# Mutating a minibinder against a Clostridium tetratricopeptide repeat protein

The target was a tetratricopeptide repeat protein from Clostridium.

Target sequence: MLYKFSVTAKVLLEKTLNKSNINHLDDDIIFLLASSYEANGSKTKATENYDKYILNYNEGSYIQEAYYRAALLYKDININKGKEYANKIIINYPNSIYNNNYVKEIMKL

Starting binder: MIPATITVRRLDDDRLLFTATADSGETASATLTRDGRVRFNEPRTALVLRAAYAAILLLLRDGYEPRYDRDEDGRPIIVAEPAPD

Structure prediction before any mutation:
Amino acid sequence: MLYKFSVTAKVLLEKTLNKSNINHLDDDIIFLLASSYEANGSKTKATENYDKYILNYNEGSYIQEAYYRAALLYKDININKGKEYANKIIINYPNSIYNNNYVKEIMKL
Amino acid sequence: MIPATITVRRLDDDRLLFTATADSGETASATLTRDGRVRFNEPRTALVLRAAYAAILLLLRDGYEPRYDRDEDGRPIIVAEPAPD
């Protein structure tokens, strides 16, 4: 591969080839930020970014995990929001690995 | 995040290289510059994101507030500024 060929040209070519998936373009970065804030213990910034992900990238590759992580975080902050997100997993993604005992326990609170 | 071994190497006075190595031996990297910018050194895969994750965690621990932005060429970057007082 002519890898020293400009990174900008390669990125532009890849974006041109994937234009039909506009809603997925930067969702990985928003998810990365949310998960980084969560790992840092910054729950408010983490939920803000998970909420942003869910609002803007409802067909994104990380949508199921975003619902899951946000539901767990909101359990101790705003239980009604936690239940809302847990319910999205149960109803929209019943066969997901994220439809697990933690999600089901949130619904019982 | 996928599991990976993270190594950090100082490239020069301005740059740190974060390399993620998967259990398979595959590697990917991200670069943190002194101005608080994180650049993805390869097309974004789970492993590239794992490397960037380590850089972002370092920035957060140092009191910076990272955000998504795009550089002058339209490439996605993370830009971190000191958190507001």

All structures and outcomes here were computed, by predicting each complex and assessing its interface, and none was measured.

## Round 1: R70Y

Predicted affinity fell with R70Y, in the binder's fifth strand. The arginine had formed a salt bridge with target D26, and the mutant could not be placed reliably on the target. A neutral tyrosine probably could not replace that charge pairing. The starting sequence remained the working design.

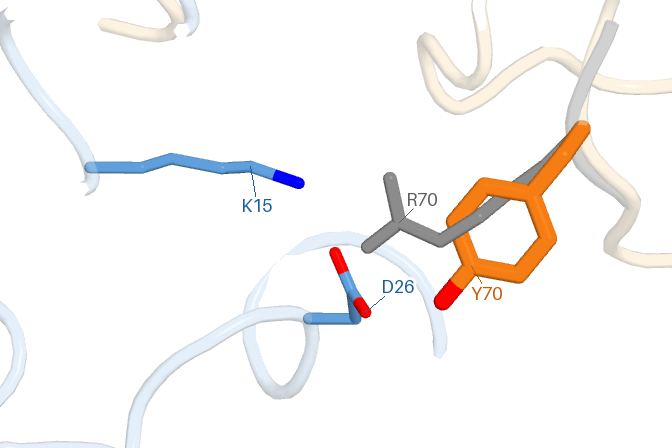
R70Y overlaid on the earlier pose near target K15 and D26, with the old side chain gray, the new one orange and target residues blue. The close-ups each come from a single predicted structure, whose polar contacts are dashed; the description keeps to bonds found in a majority of the models.

## Round 2: L49I, I56V and L60F

Together, L49I, I56V and L60F in the binder's helix were predicted to improve binding. In a different pose, I49 kept the contact with target D28 and added L32. The smaller V56 only grazed target S36, where isoleucine had rested against both L32 and S36. F60 met target S36, Y37 and N40, as leucine had.

The aromatic ring may have covered that patch more fully, but no single mutation could be credited. All three entered the working design.

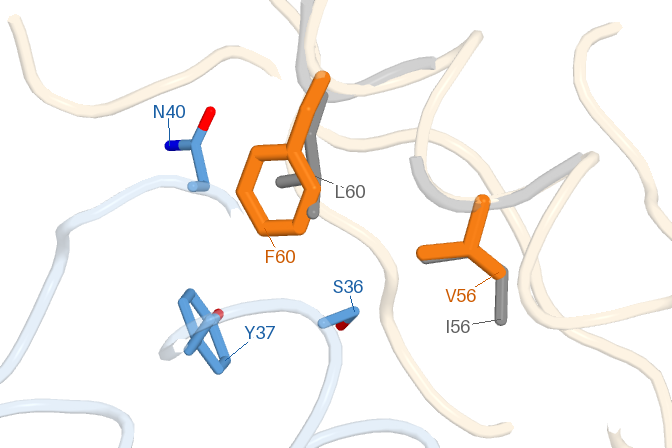
L60F and I56V near target S36, Y37 and N40, with the old binder overlaid on the new pose.

## Round 3: R34Y, I49H and D69T

Computed binding went down sharply with R34Y, I49H and D69T. Loop residue R34 had leaned on target F5, I49 had met target D28 and L32, and D69 in strand 5 had brushed target K19. The mutant had no dependable pose. A polar histidine beside target L32 was one plausible cause among the three.

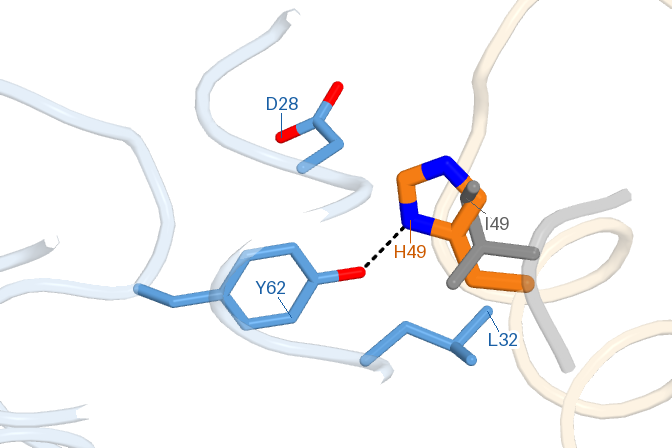
I49H beside target D28, L32 and Y62.

## Round 4: R34A, A46G and L57E

Combining R34A, A46G and L57E gave a much poorer predicted binder. Beforehand, R34 had contacted target F5, while in the helix A46 had skimmed target Y62 and L57 had covered target S36. The new placement was uncertain. Glycine can loosen a helix and glutamate is costly to bury, so several explanations were possible.

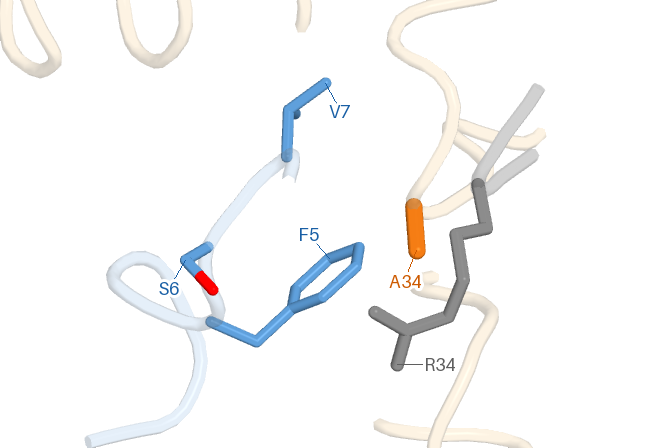
R34A beside target F5, S6 and V7.

## Round 5: Y68I

Predicted affinity was far lower with Y68I in strand 5. The tyrosine had lain against target L25 and I29 while hydrogen bonding to D26. Isoleucine is hydrophobic but has neither the ring's reach nor its hydroxyl, which may explain why no convincing complex emerged.

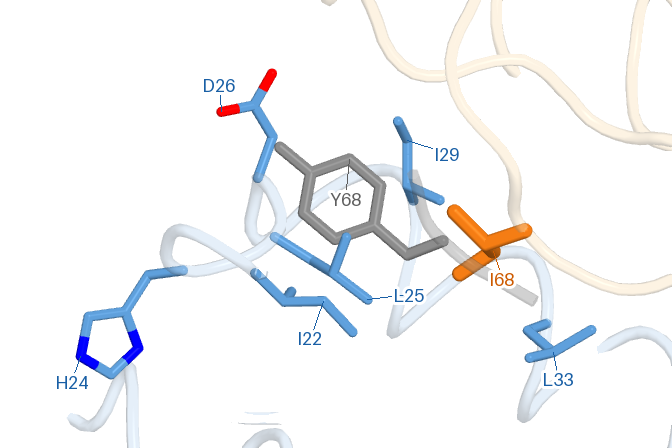
Y68I among target residues including L25, D26 and I29.

## Round 6: Y64F, E65T and D69E

Three strand 5 mutations, Y64F, E65T and D69E, were predicted to impair binding severely. Y64 had contacted target V7, E65 had formed a salt bridge with target K45, and D69 had only just reached target K19. The mutant's pose was unresolved. Removing the charge opposite K45 may have contributed, though E65T was never tested alone.

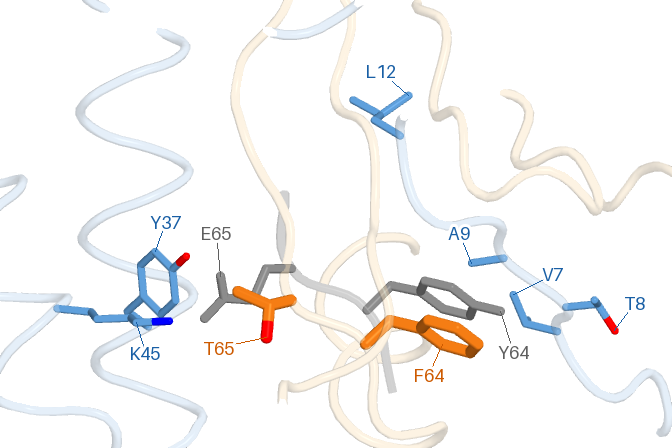
Y64F and E65T near target residues including V7, Y37 and K45.

## Round 7: F60W

With F60W in the helix, predicted affinity fell steeply. Phenylalanine had fitted against target S36, Y37 and N40, whereas the tryptophan mutant could not be positioned with confidence. The larger double ring was probably too bulky for that patch.

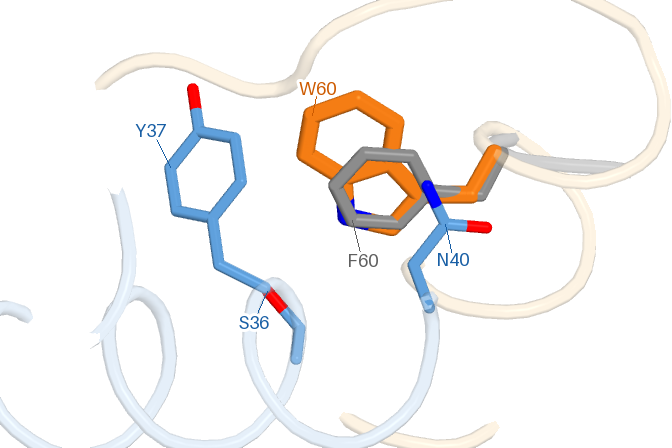
F60W overlaid on the earlier pose beside target S36, Y37 and N40.

## Round 8: F60R

F60R made the design a far poorer predicted binder. No reliable arrangement replaced the ring's contacts with target S36, Y37 and N40. Although those residues have polar groups, the surface they formed seemed to prefer a nonpolar partner to a long, charged one.

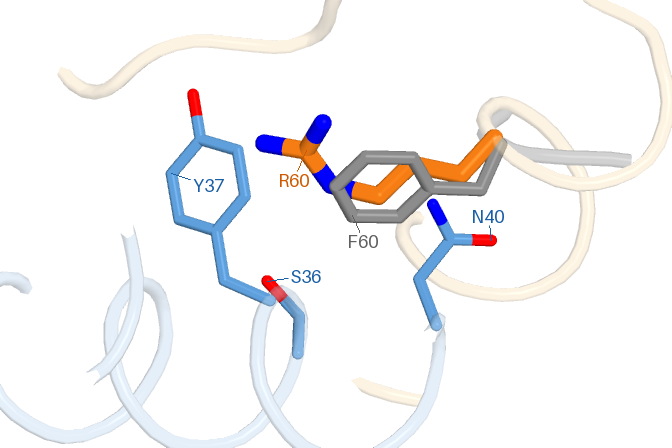
F60R superimposed on the earlier pose beside target S36, Y37 and N40.

## Round 9: Y64F

On its own, Y64F lowered predicted affinity. The pose shifted, and F64 held no consistent contact where tyrosine had met target V7, although binder V56 settled against target S36. Since only a hydroxyl was removed, that group probably helped seat the ring. The loss was milder than in round 6, suggesting that E65T, D69E or both had added to the damage there.

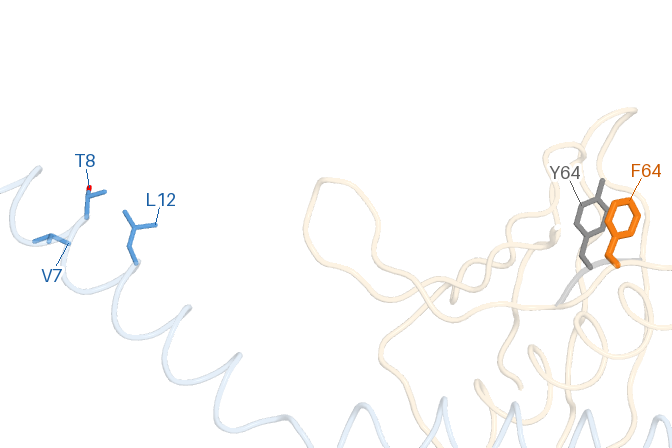
Y64F near target V7, T8 and L12.

## Round 10: F60E

Computed binding dropped a long way with F60E. The ring that had covered target S36, Y37 and N40 was gone, and the model found no trustworthy pose. With both charges now disfavored, position 60 appeared to need a hydrophobic side chain of moderate size.

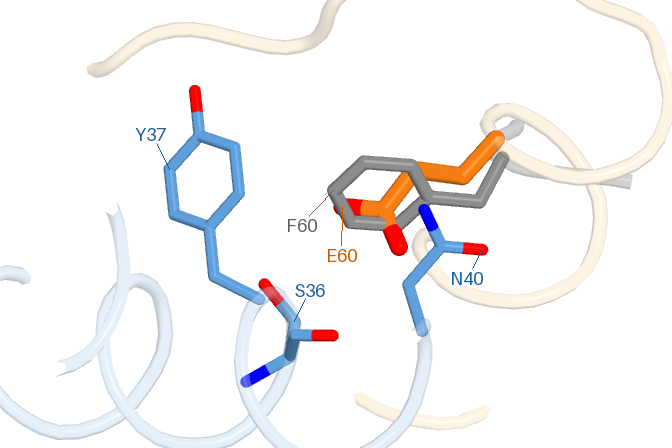
F60E overlaid on the earlier pose beside target S36, Y37 and N40.

## Round 11: V8I, L57S and Y64L

Predicted affinity was much lower after V8I, L57S and Y64L. V8 in strand 1 had made no regular contact, but L57 had met target S36 and Y64 had met target V7. That made the latter two mutations likelier causes, although the complex was too uncertain to tell. The working design was still the one from round 2.

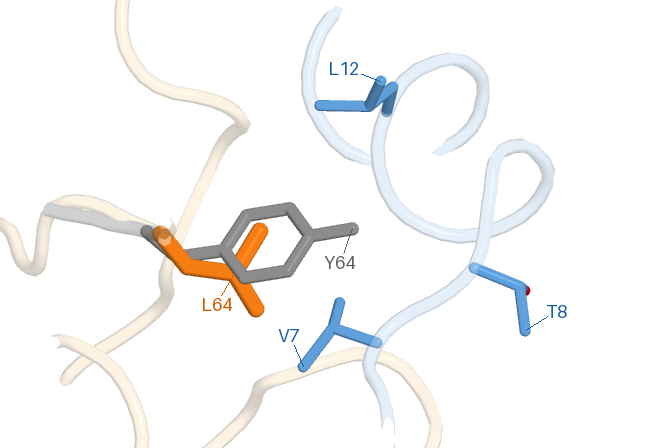
Y64L superimposed on the earlier pose near target V7, T8 and L12.

## Round 12: L58M

Predicted affinity rose with L58M in the helix. Leucine had only grazed target F5, while methionine lay against target Y3 in a shifted pose. Its longer, unbranched side chain may have reached this aromatic loop more easily. M58 joined the working design.

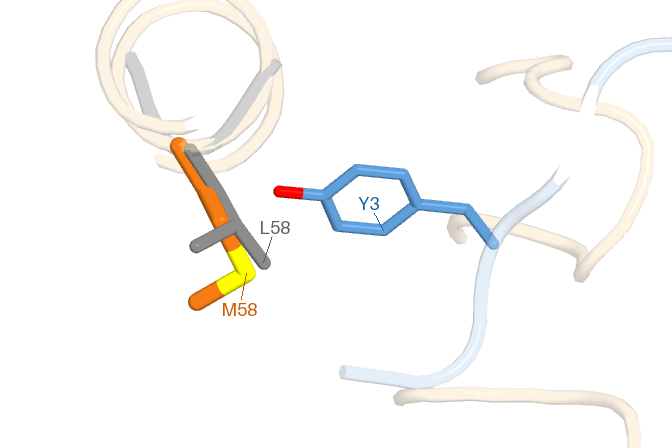
L58M beside target Y3, with the old binder overlaid on the new pose.

## Round 13: Y68I

Tried alongside M58, Y68I was predicted to impair binding greatly. Here the tyrosine had contacted target D26 and I29, with a hydrogen bond to D26. The mutant again lacked a credible pose, so the gain at position 58 apparently could not make up for losing Y68.

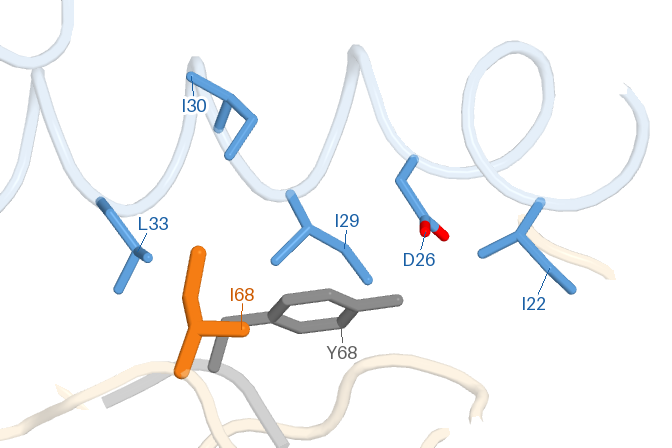
Y68I overlaid on the earlier pose near target residues including D26, I29 and L33.

## Round 14: R34D, R44P and Y53R

R34D, R44P and Y53R sent computed binding down sharply. As the pose moved, D34 kept target K4 but lost Y3. Loop residue R44 had made salt bridges with target D26 and D28, a contact with I29 and a hydrogen bond to the L25 backbone; proline merely rested against L25. In the helix, Y53 had covered target S35 and S36, while R53 contacted target L32 and hydrogen bonded to S35.

Target L32 also gained binder F40 as a neighbor and lost binder V56. The missing salt bridges were a likely cost, though not an isolated one.

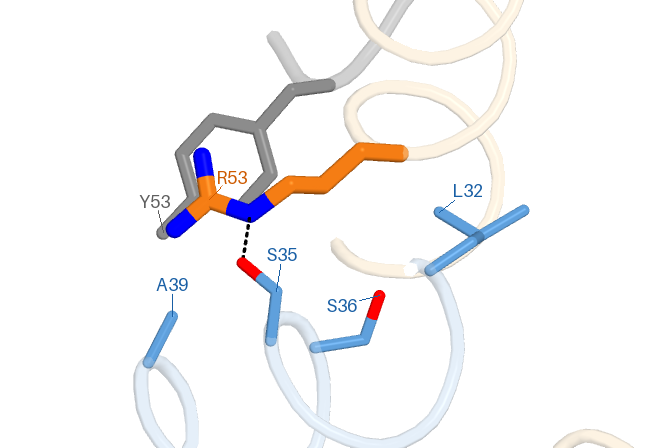
Y53R beside target L32, S35, S36 and A39.

## Round 15: P66S, E72F and I78L

A much poorer predicted binder came from P66S, E72F and I78L. P66 in strand 5 had contacted target L33, I78 in strand 6 had contacted target L32, and loop residue E72 had no lasting partner. The mutant's placement was unreliable, possibly because the fit against those two leucines was disturbed.

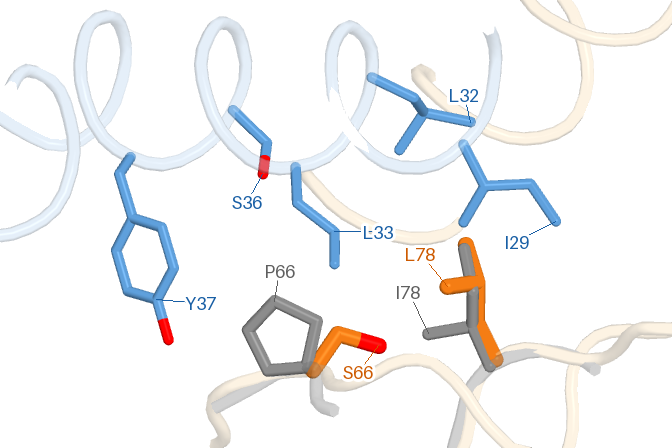
I78L and P66S overlaid on the earlier pose near target residues including L32 and L33.

## Round 16: V56T

Computed binding went up with V56T in the helix. Threonine resembles valine in shape, and it kept the contact with target L32. The gains came elsewhere as the pose shifted: binder R10 met target Y3, and binder L32 and R34 met target F5. The local contacts did not explain why a hydroxyl favored that shift. T56 was carried forward.

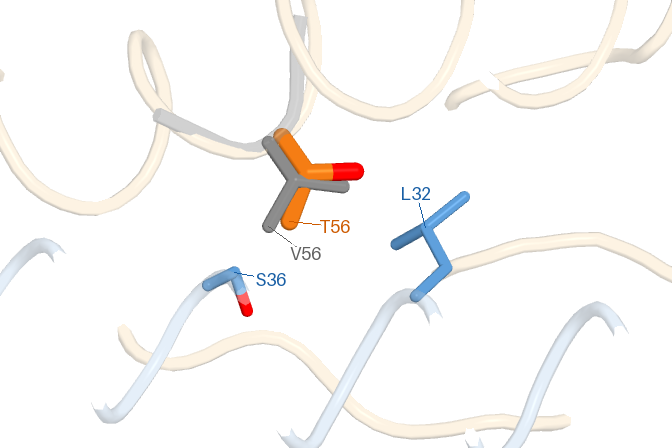
V56T near target L32 and S36, with the old binder overlaid on the new pose.

## Round 17: Y68I

With T56 in place, Y68I left predicted affinity far lower. Tyrosine had again bridged target L25 and I29 while hydrogen bonding to D26, and without it the complex was poorly defined. The same result in three backgrounds suggested a real need for its ring, its hydroxyl or both.

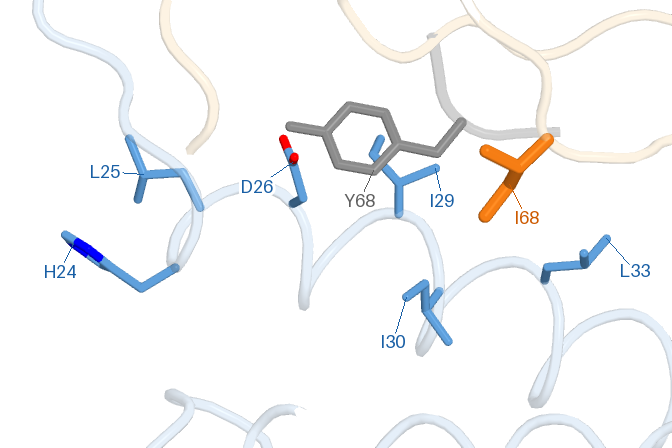
Y68I among target residues including L25, D26 and I29.

## Round 18: R75E

R75E, in strand 6, was predicted to impair binding badly. The pose shifted, but neither side chain touched the target consistently, so direct contacts offered no explanation. The charge reversal might have acted at a distance or on the binder's own fold.

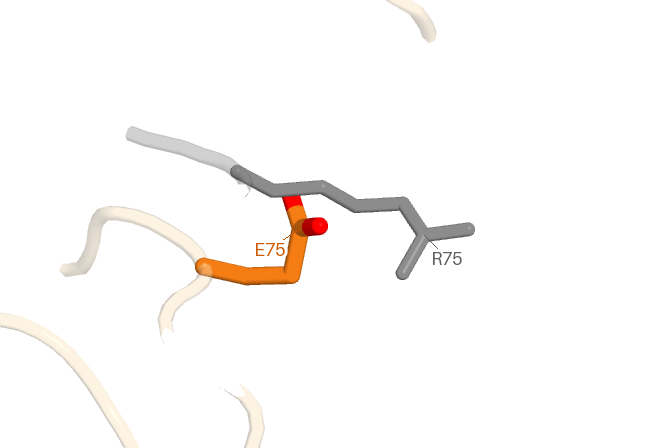
R75E, with no target residue near enough to draw.

## Round 19: D13T, R44H and A80H

Predicted affinity fell heavily with D13T, R44H and A80H. Loop position 13 lost a faint contact with target F5, and position 80 in strand 6 lost faint ones with target V7 and A9. R44 had paired with target D26 and D28 and contacted I29, whereas H44 scarcely reached D28.

In the shifted pose, binder P66 gained target Y37, but binder T56, Y64 and P76 lost target L32, V7 and I29, respectively. A shorter, mostly neutral histidine probably could not serve the acidic pair, although the other mutations may have contributed. None was kept.

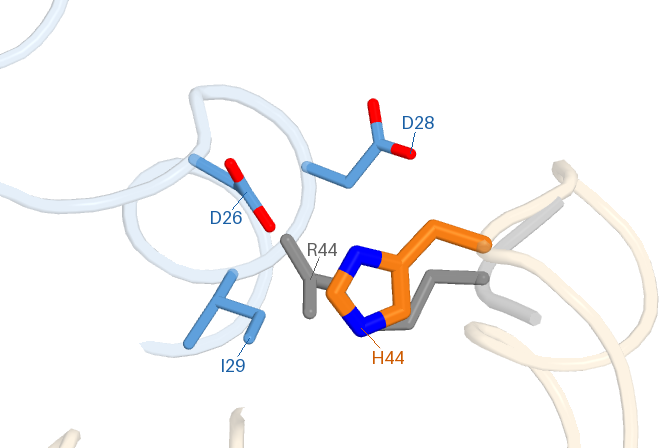
R44H beside target D26, D28 and I29.

## The final design

The best design came from round 16 and carried L49I, I56T, L58M and L60F. Its predicted affinity was much higher than that of the starting binder, and its interface was modelled with confidence.

Final sequence: MIPATITVRRLDDDRLLFTATADSGETASATLTRDGRVRFNEPRTALVIRAAYAATLMLFRDGYEPRYDRDEDGRPIIVAEPAPD

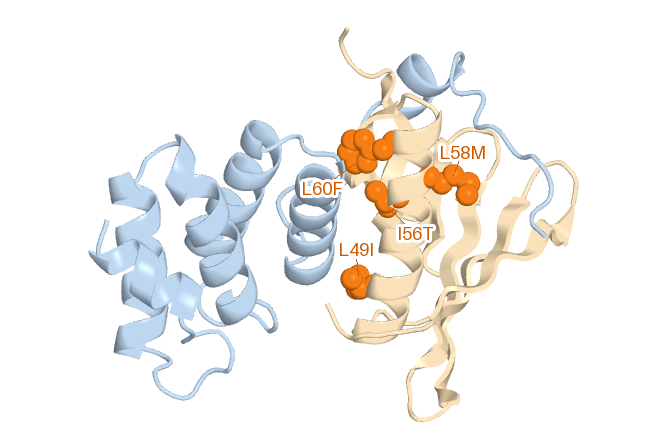
The final complex, with the target pale blue, the binder pale orange and side chains that differ from the start as orange spheres.

## What this target wants from a binder

The predictions favored arginines at binder positions 44 and 70 opposite the target's acidic patch, with both pairing to D26 and R44 also to D28. Tyrosine suited position 68, where it combined a hydrogen bond to target D26 with nonpolar contacts. Binder E65 supplied the partner for target K45, though it was only changed in combination.

Along the target helix from I29 to N40, the favored surface was largely hydrophobic or aromatic: binder F40, I49, Y53, L57, F60, P66, P76 and I78, with a small threonine at 56. Near the target's N-terminal loop, methionine was preferred to leucine at binder position 58, and tyrosine to phenylalanine at 64. In the final model Y64 hydrogen bonded to the backbone of target A9, while M58 was no longer among the direct contacts.

The predictions argued against a charge or tryptophan at 60, isoleucine at 68, tyrosine at 70 and glutamate at 75. Both combinations that removed R44 were also strongly disfavored.